# A nanobody against the NUDIX enzyme MutT

The nanobody covered a largely acidic surface of MutT, an 8-oxo-dGTP pyrophosphatase from Streptomycetaceae. Loops and a helix rich in aspartate and glutamate lay alongside strands and a loop bearing aromatic side chains.

Target sequence: MTKTWIDPTRYSAGLPKVTVFATLVFTDPEDRLLQLHSVNENRLQRWQLPGGNHDDPTESPWQVAVRETEEETGIRFAGPPLLLGVQWIPPRPYWPFAHQGFFFHGGRLTPHQMEGIRLDPDEHTHWQVRTLADWRPDIPDEQFEQLSLLLAARPGTPAYVETPAT

Starting nanobody: QVQLQESGGGLVQPGGSLRLSCAASGGHFSRYRMSWVRQAPGEGREWVSSINHKGSYTFYADSVKGRFTIARDNVKNTLYLLMDSLKSDDTAVYYCAKVSSSSRFGEVSHWGQGTQVTVSS

A model of the two together, with the target as the first chain:
């Protein structure tokens, strides 16, 4: 006689949905942070790290970060998958599900790799490298604070970043 | 830059069927997350359906679930919406929309011009 058991498919259908995104964090030889300028003029976050939303159940967050980075910049990153941090974003009026971010270490690009960056003009208009302080006037304070915590983290001591509700 | 052009709209009776197409040119269609969005007269835009970059994962608004099917052909660079059991409430201009692949918030970066679907008795 079996104990009470809920079929996993039926049980999981009743759990809340969470969306995922994944990024790679790159710096130049002077440790200036790479960001990409989105084509979307009305974005809440105009400047962004290479990466994107997870939308294929056969990919891991690491695979998303690597694939999206190559598509967006031409940078082929081989690993290893070193985590700098994760971000939890609760549901918001503009995104009705919790959103989980993975931030992987991309490392320091050479000047030659920087010169080889090729953007997808349907996604991004241009790219820049700046110190975090120099990014501050052009990104929201919340993004600056989040990047500050993530960039202070090292592989082996990853940050947990939680975005406040509302 | 990618350009999106819808076709296949028209006048149809309630209970009828229609297939919309959206031809993509000038971009990398097989990389894009795509959506159909509709706008009835005097209303805001309403999300209808989405499909991931390789077509393995599809999503529908409750109002169209079971009646509409989204599909894509990454060889022909074409997005489809098969609409069955049409109702008068489905009357709208239907837009093909490219969702930014790097968007963390589902923003549409490119829109087509739209195709009119009219369901009338």

Every structure and outcome here was predicted by a model, and binding was never measured. Residues are numbered sequentially along each chain, without an antibody scheme. Each round began from the parent sequence, the best design up to that point.

## The acidic loops and the CDR3 tip

Round 1 changed tyrosine 32 to histidine, arginine 33 to tyrosine and lysine 54 to histidine, and predicted affinity decreased sharply. The original CDR1 and CDR2 residues had supplied a hydrogen bond to target Asp122 and salt bridges to target Asp55 and Asp56. The variant could not be placed reliably, so lost charge pairing is only a plausible cause.

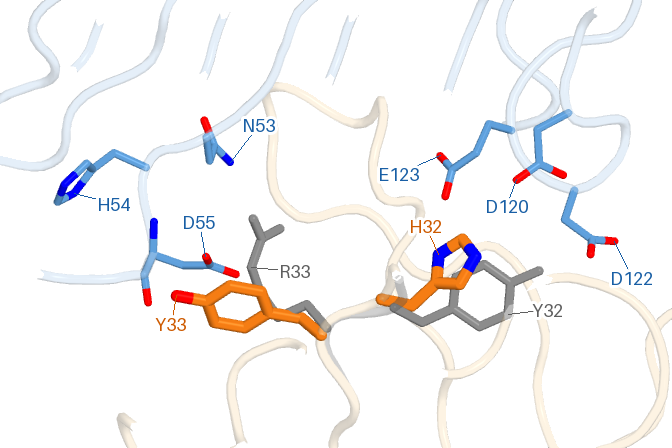
Tyrosine 32 to histidine and arginine 33 to tyrosine on the parent pose, with old side chains gray, new ones orange and target residues, including Asp55 and Asp122, blue. Each close-up shows one of several predicted models, with close polar atoms joined by dashes; a bond that most other predictions lack is treated as absent in the text.

In round 2, serine 103 to glycine was predicted to improve binding and entered the parent sequence. The serine backbone had hydrogen-bonded to target Asn53, whereas glycine only grazed target Phe21, Arg43, Asn53 and His99. Those contacts do not explain the gain, though a tight CDR3 turn might favor glycine.

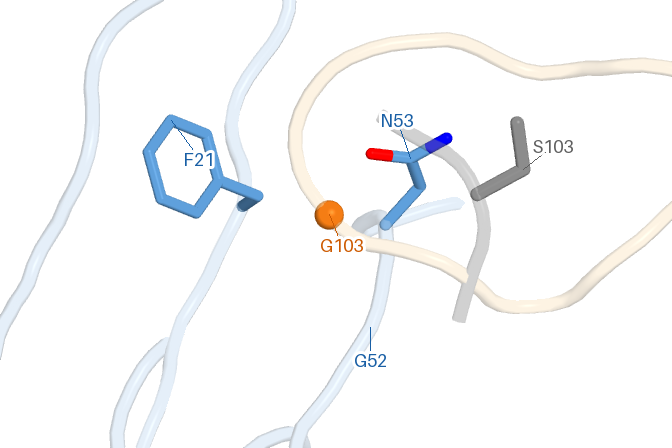
Serine 103 to glycine on the new pose, beside target Phe21, Gly52 and Asn53.

Round 3 took tyrosine 32 to phenylalanine, arginine 33 to serine and phenylalanine 105 to threonine, making binding much less likely, by the model. Phe32 lacked the hydrogen bond to target Asp122, Ser33 replaced the salt bridge to target Asp55 with a hydrogen bond, and Thr105 retained target Trp95 but lost Tyr94. Any of these could have contributed.

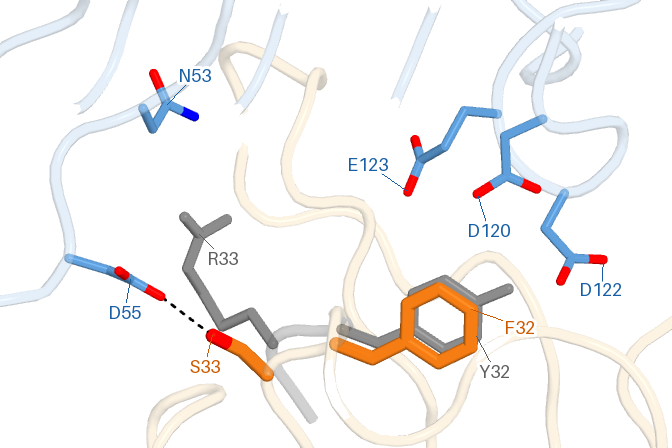
Tyrosine 32 to phenylalanine and arginine 33 to serine, near target Asp55 and Asp122.

Changing tyrosine 32 to isoleucine, arginine 33 to glycine and glutamate 107 to arginine in round 4 was predicted to impair binding severely. No dependable pose emerged. Besides removing CDR1's polar links to target Asp122 and Asp55, the changes reversed a charge that had paired with target Arg43, perhaps introducing repulsion.

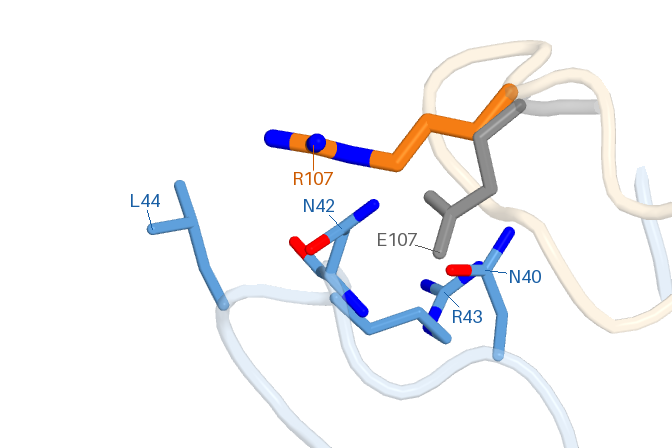
Glutamate 107 to arginine on the parent pose, near target Asn40 and Arg43.

Round 5 combined lysine 54 to tyrosine, serine 101 to tyrosine and glutamate 107 to leucine, and predicted affinity fell steeply. The old residues had formed salt bridges to target Asp56 and Arg43 and, through Ser101, hydrogen bonds to target Asn53, Glu72 and Glu123. The new pose was uncertain, but these uncharged, more hydrophobic replacements probably suited such partners poorly.

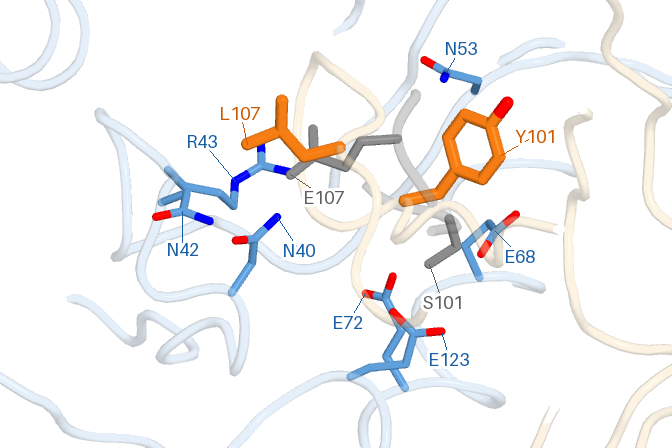
Serine 101 to tyrosine and glutamate 107 to leucine, with target Arg43, Asn53, Glu72 and Glu123.

With glycine 103 to glutamine, glycine 106 to tyrosine and glutamate 107 to tyrosine, the round 6 design was less likely to bind, by the model. Gln103 reached target Phe21 and Thr23, and Tyr106 lay against target Asn53 and Trp95. That packing apparently did not repay the loss of the salt bridge to target Arg43 and of binder Ser101's hydrogen bonds.

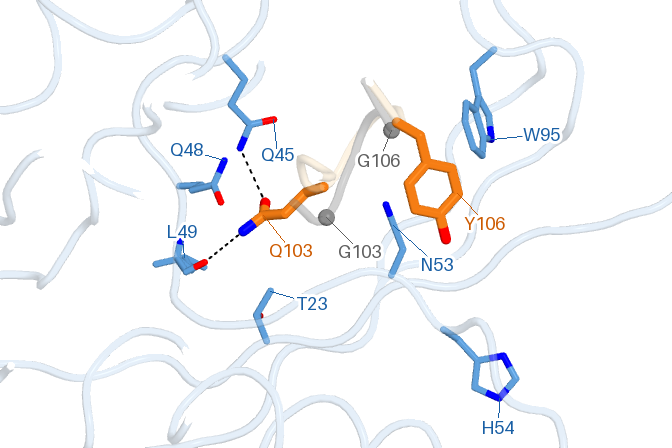
Glycine 103 to glutamine and glycine 106 to tyrosine, among target Thr23, Leu49, Asn53 and Trp95.

## CDR2 and the target's aromatic patch

Round 7, histidine 53 to arginine, left predicted affinity about the same, and the change was not kept. A hydrogen bond to target Asp55 gave way to salt bridges with Asp55 and Glu59. The nearby positive charge of target Arg67 may have offset them.

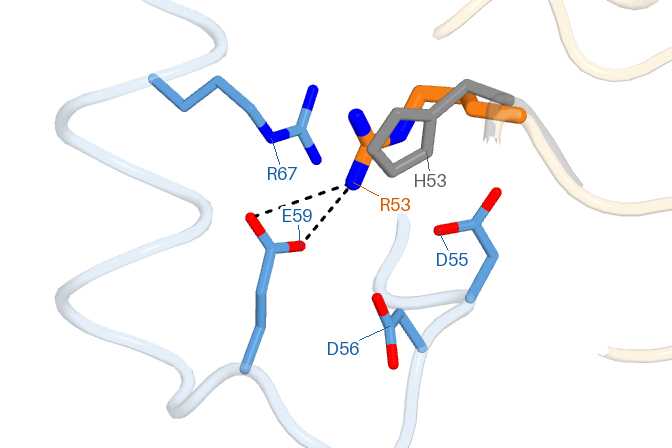
Histidine 53 to arginine, near target Asp55, Glu59 and Arg67.

Arginine 104 to glutamate, in round 8, made little difference to predicted binding, so the parent sequence stood. Arginine had contacted target Ile89 and His99 and paired with Glu142, while glutamate merely brushed target Ile89 and Arg92. Relief of repulsion from Arg92 may have balanced the losses.

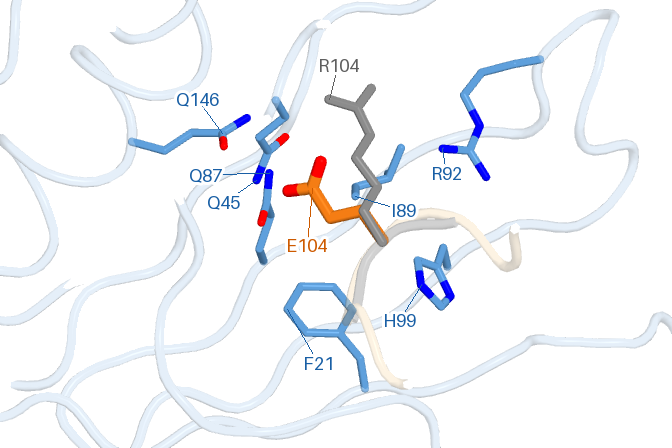
Arginine 104 to glutamate, beside target Ile89, Arg92 and His99.

Round 9 changed valine 99 to lysine, serine 102 to tyrosine and glycine 103 to leucine, which was predicted to impair binding greatly. Ser102 had bonded to target Asn53 through its backbone, and the other two had made only glancing contact. Added bulk may have kept CDR3 from seating, although there was no trustworthy pose to inspect.

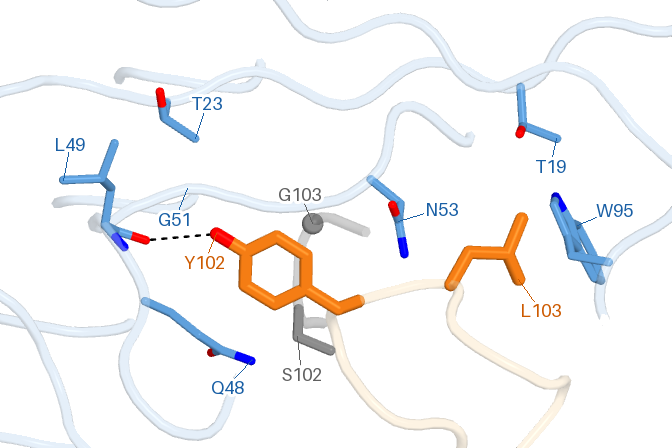
Serine 102 to tyrosine and glycine 103 to leucine, with target Gln48, Asn53 and Trp95.

After asparagine 52 to isoleucine, lysine 54 to tyrosine and phenylalanine 105 to tyrosine in round 10, predicted affinity decreased markedly. The parent residues had, respectively, hydrogen-bonded to the target's Asp55 backbone, paired with its Asp56 and rested on its Tyr94 and Trp95. Losing the polar CDR2 links may have mattered, but the new arrangement was unresolved.

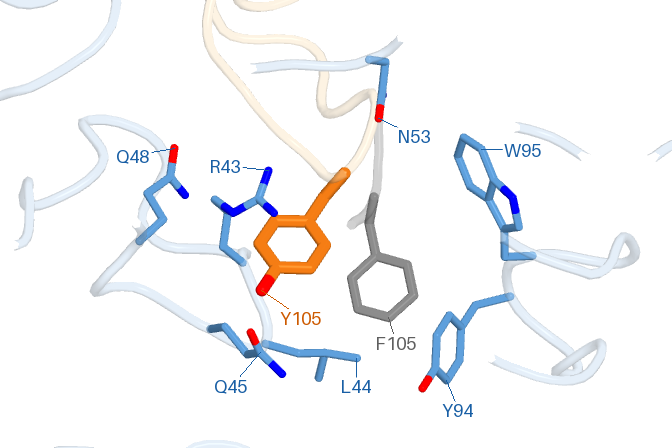
Phenylalanine 105 to tyrosine on the parent pose, near target Tyr94 and Trp95.

Round 11 took histidine 28 to lysine, asparagine 52 to tyrosine and arginine 104 to glutamine, and binding became far less likely, by the model. Lys28 stayed peripheral, Tyr52 leaned on target His54, Asp55 and Trp95, and Gln104 turned to target Gln45. The nanobody shifted, possibly to accommodate the tyrosine, and CDR1 lost bonds to target Glu71 and Asp55.

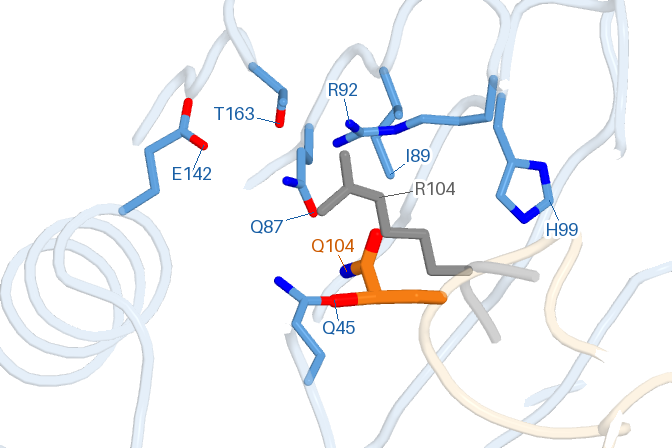
Arginine 104 to glutamine, with target Gln45, Ile89 and Glu142.

## The flank and tip of CDR3

In round 12, serine 109 to histidine was predicted to impair binding strongly. Serine had scarcely reached the target, whereas histidine pressed against target Val39, Asn40 and Glu123. Binder Ser101 lost its backbone hydrogen bond to that glutamate, suggesting that the ring disturbed the loop's fit.

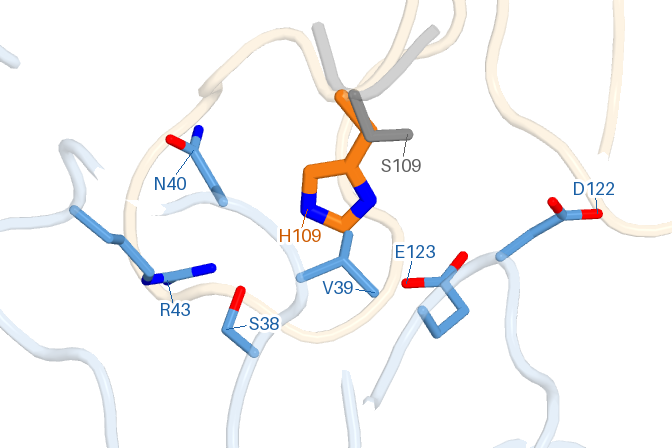
Serine 109 to histidine, beside target Val39, Asn40 and Glu123.

Round 13 combined tyrosine 57 to valine, arginine 104 to lysine and glycine 106 to proline; predicted affinity increased, and all three were carried forward. Val57 preserved contact with target Pro57. Lys104 gave up target Glu142, lying instead against target Phe21 and hydrogen-bonding to Gln87 and Gln146. Pro106 settled against target Asn53 and Trp95 and may have stiffened the loop. No single change can be credited.

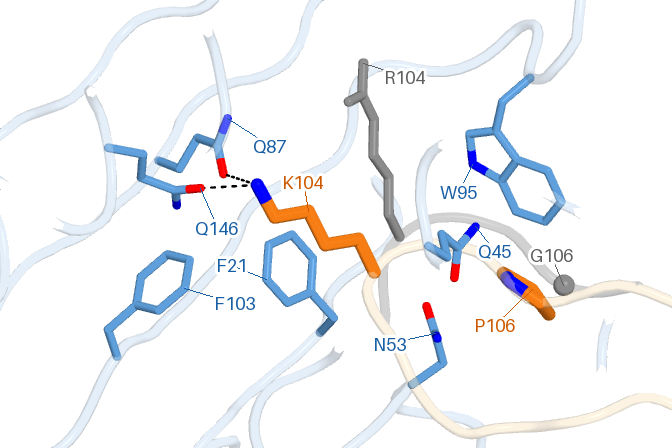
Arginine 104 to lysine and glycine 106 to proline, among target Phe21, Gln87, Trp95 and Gln146.

Valine 108 to isoleucine, in round 14, left predicted binding essentially unchanged and was not retained. Both side chains only skimmed target Asn40, so the extra carbon presumably had little to engage.

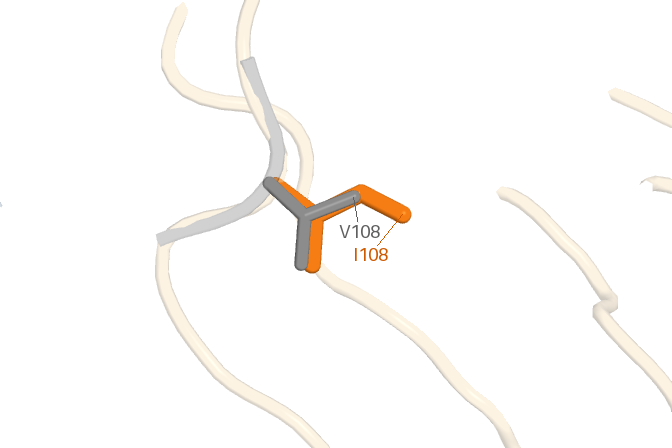
Valine 108 to isoleucine, with no target residue close enough to draw.

## Around target Asp55 and Asn53

Round 15 changed tyrosine 32 to histidine, arginine 33 to glycine and histidine 53 to arginine, giving a new parent sequence that was more likely to bind, by the model. His32 and Gly33 made no persistent contact, relinquishing target Asp122 and Asp55, while binder Arg53 formed salt bridges with target Asp55 and Glu59. Arg53 alone had been neutral, and earlier designs lacking Arg33 had fared badly. One reading is that this patch wanted one arginine, from either position, although accompanying changes cloud the comparison.

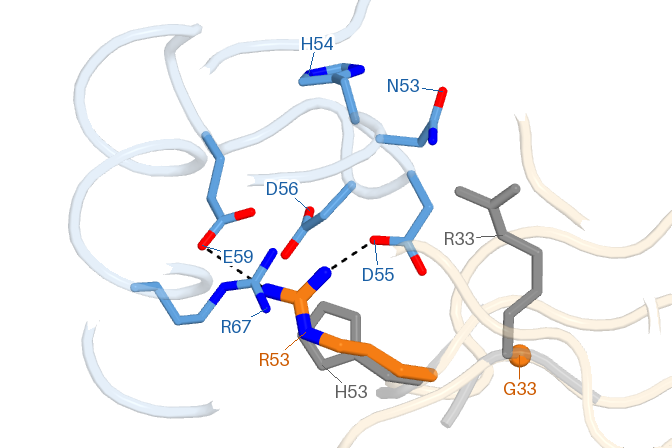
Histidine 53 to arginine and arginine 33 to glycine, near target Asp55, Glu59 and Arg67.

With histidine 32 to tyrosine, lysine 104 to phenylalanine and proline 106 to glycine in round 16, predicted affinity decreased. Tyr32 gained hydrogen bonds to target Asp120 and Asp122. Phe104, however, traded bonds to target Gln87 and Gln146 for aromatic packing, and Gly106 lost proline's contacts. The CDR3 losses seem to have outweighed any gain.

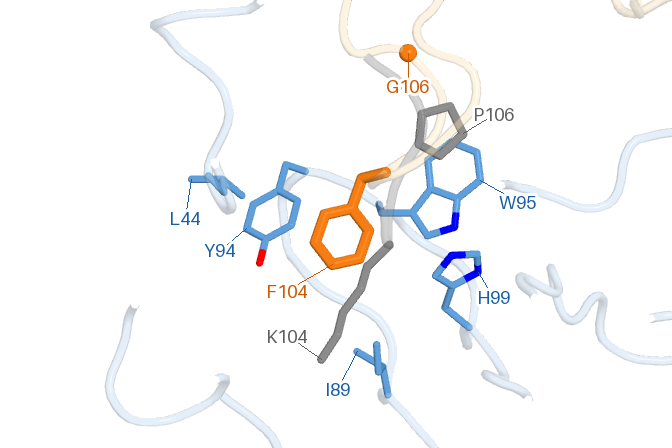
Lysine 104 to phenylalanine and proline 106 to glycine on the new pose, with target Tyr94, Trp95 and His99.

Round 17 took serine 101 to isoleucine, serine 102 to threonine and phenylalanine 105 to tyrosine, and was predicted to impair binding heavily. The serine side chains had bonded to target Glu68 and Glu123, and Phe105 had nestled among target Ile89, Tyr94, Trp95 and His99. Without a reliable pose, crowding remains a conjecture.

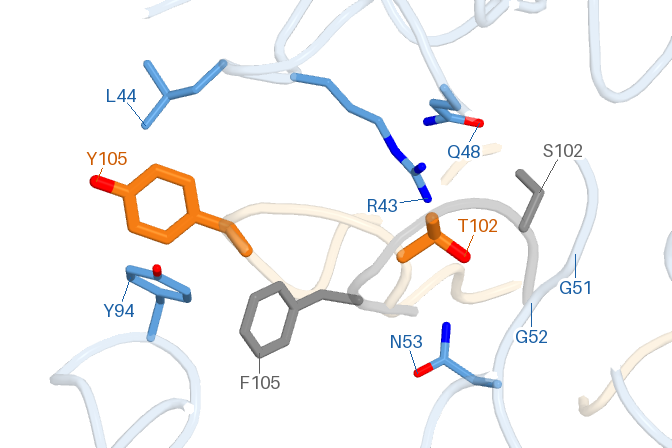
Serine 102 to threonine and phenylalanine 105 to tyrosine on the parent pose, near target Arg43, Asn53 and Tyr94.

## The whole interface

The best design came from round 15 and included the changes from rounds 2 and 13. By the model, it was far more likely to bind than the starting nanobody.

Final nanobody: QVQLQESGGGLVQPGGSLRLSCAASGGHFSRHGMSWVRQAPGEGREWVSSINRKGSVTFYADSVKGRFTIARDNVKNTLYLLMDSLKSDDTAVYYCAKVSSSGKFPEVSHWGQGTQVTVSS

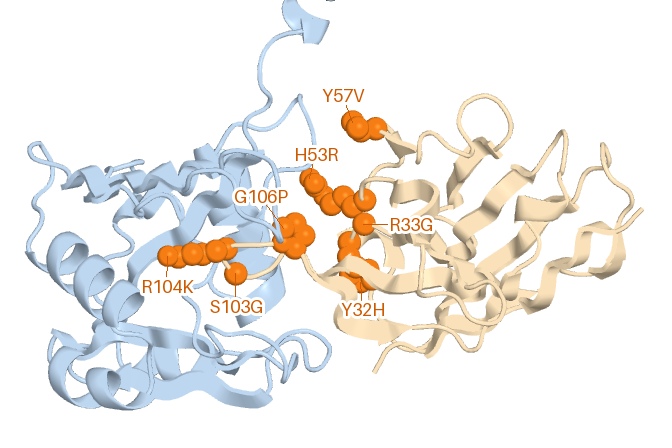
The final complex, with the target pale blue, the binder pale orange and side chains that differ from the start as orange spheres.

The predictions favored positive binder residues opposite the target's carboxylates: Arg31 facing Asp120, Lys54 facing Asp56, Lys98 facing Glu123, and an arginine at 53 or 33 facing Asp55, supported by binder Asn52. In CDR3 they favored small residues at 100 to 103, with serines supplying hydrogen bonds and glycine at the tip. Beyond these, the best design placed Lys104 toward the target's glutamines, Phe105 and Pro106 against its aromatic patch, and Glu107 opposite its Arg43.

Binder positions 32, 57 and 108 tolerated some variation. The predictions disfavored designs that added bulk at 101 to 103 or 109, replaced Glu107, or left target Asp55 without an arginine, although most of that evidence came from combined changes.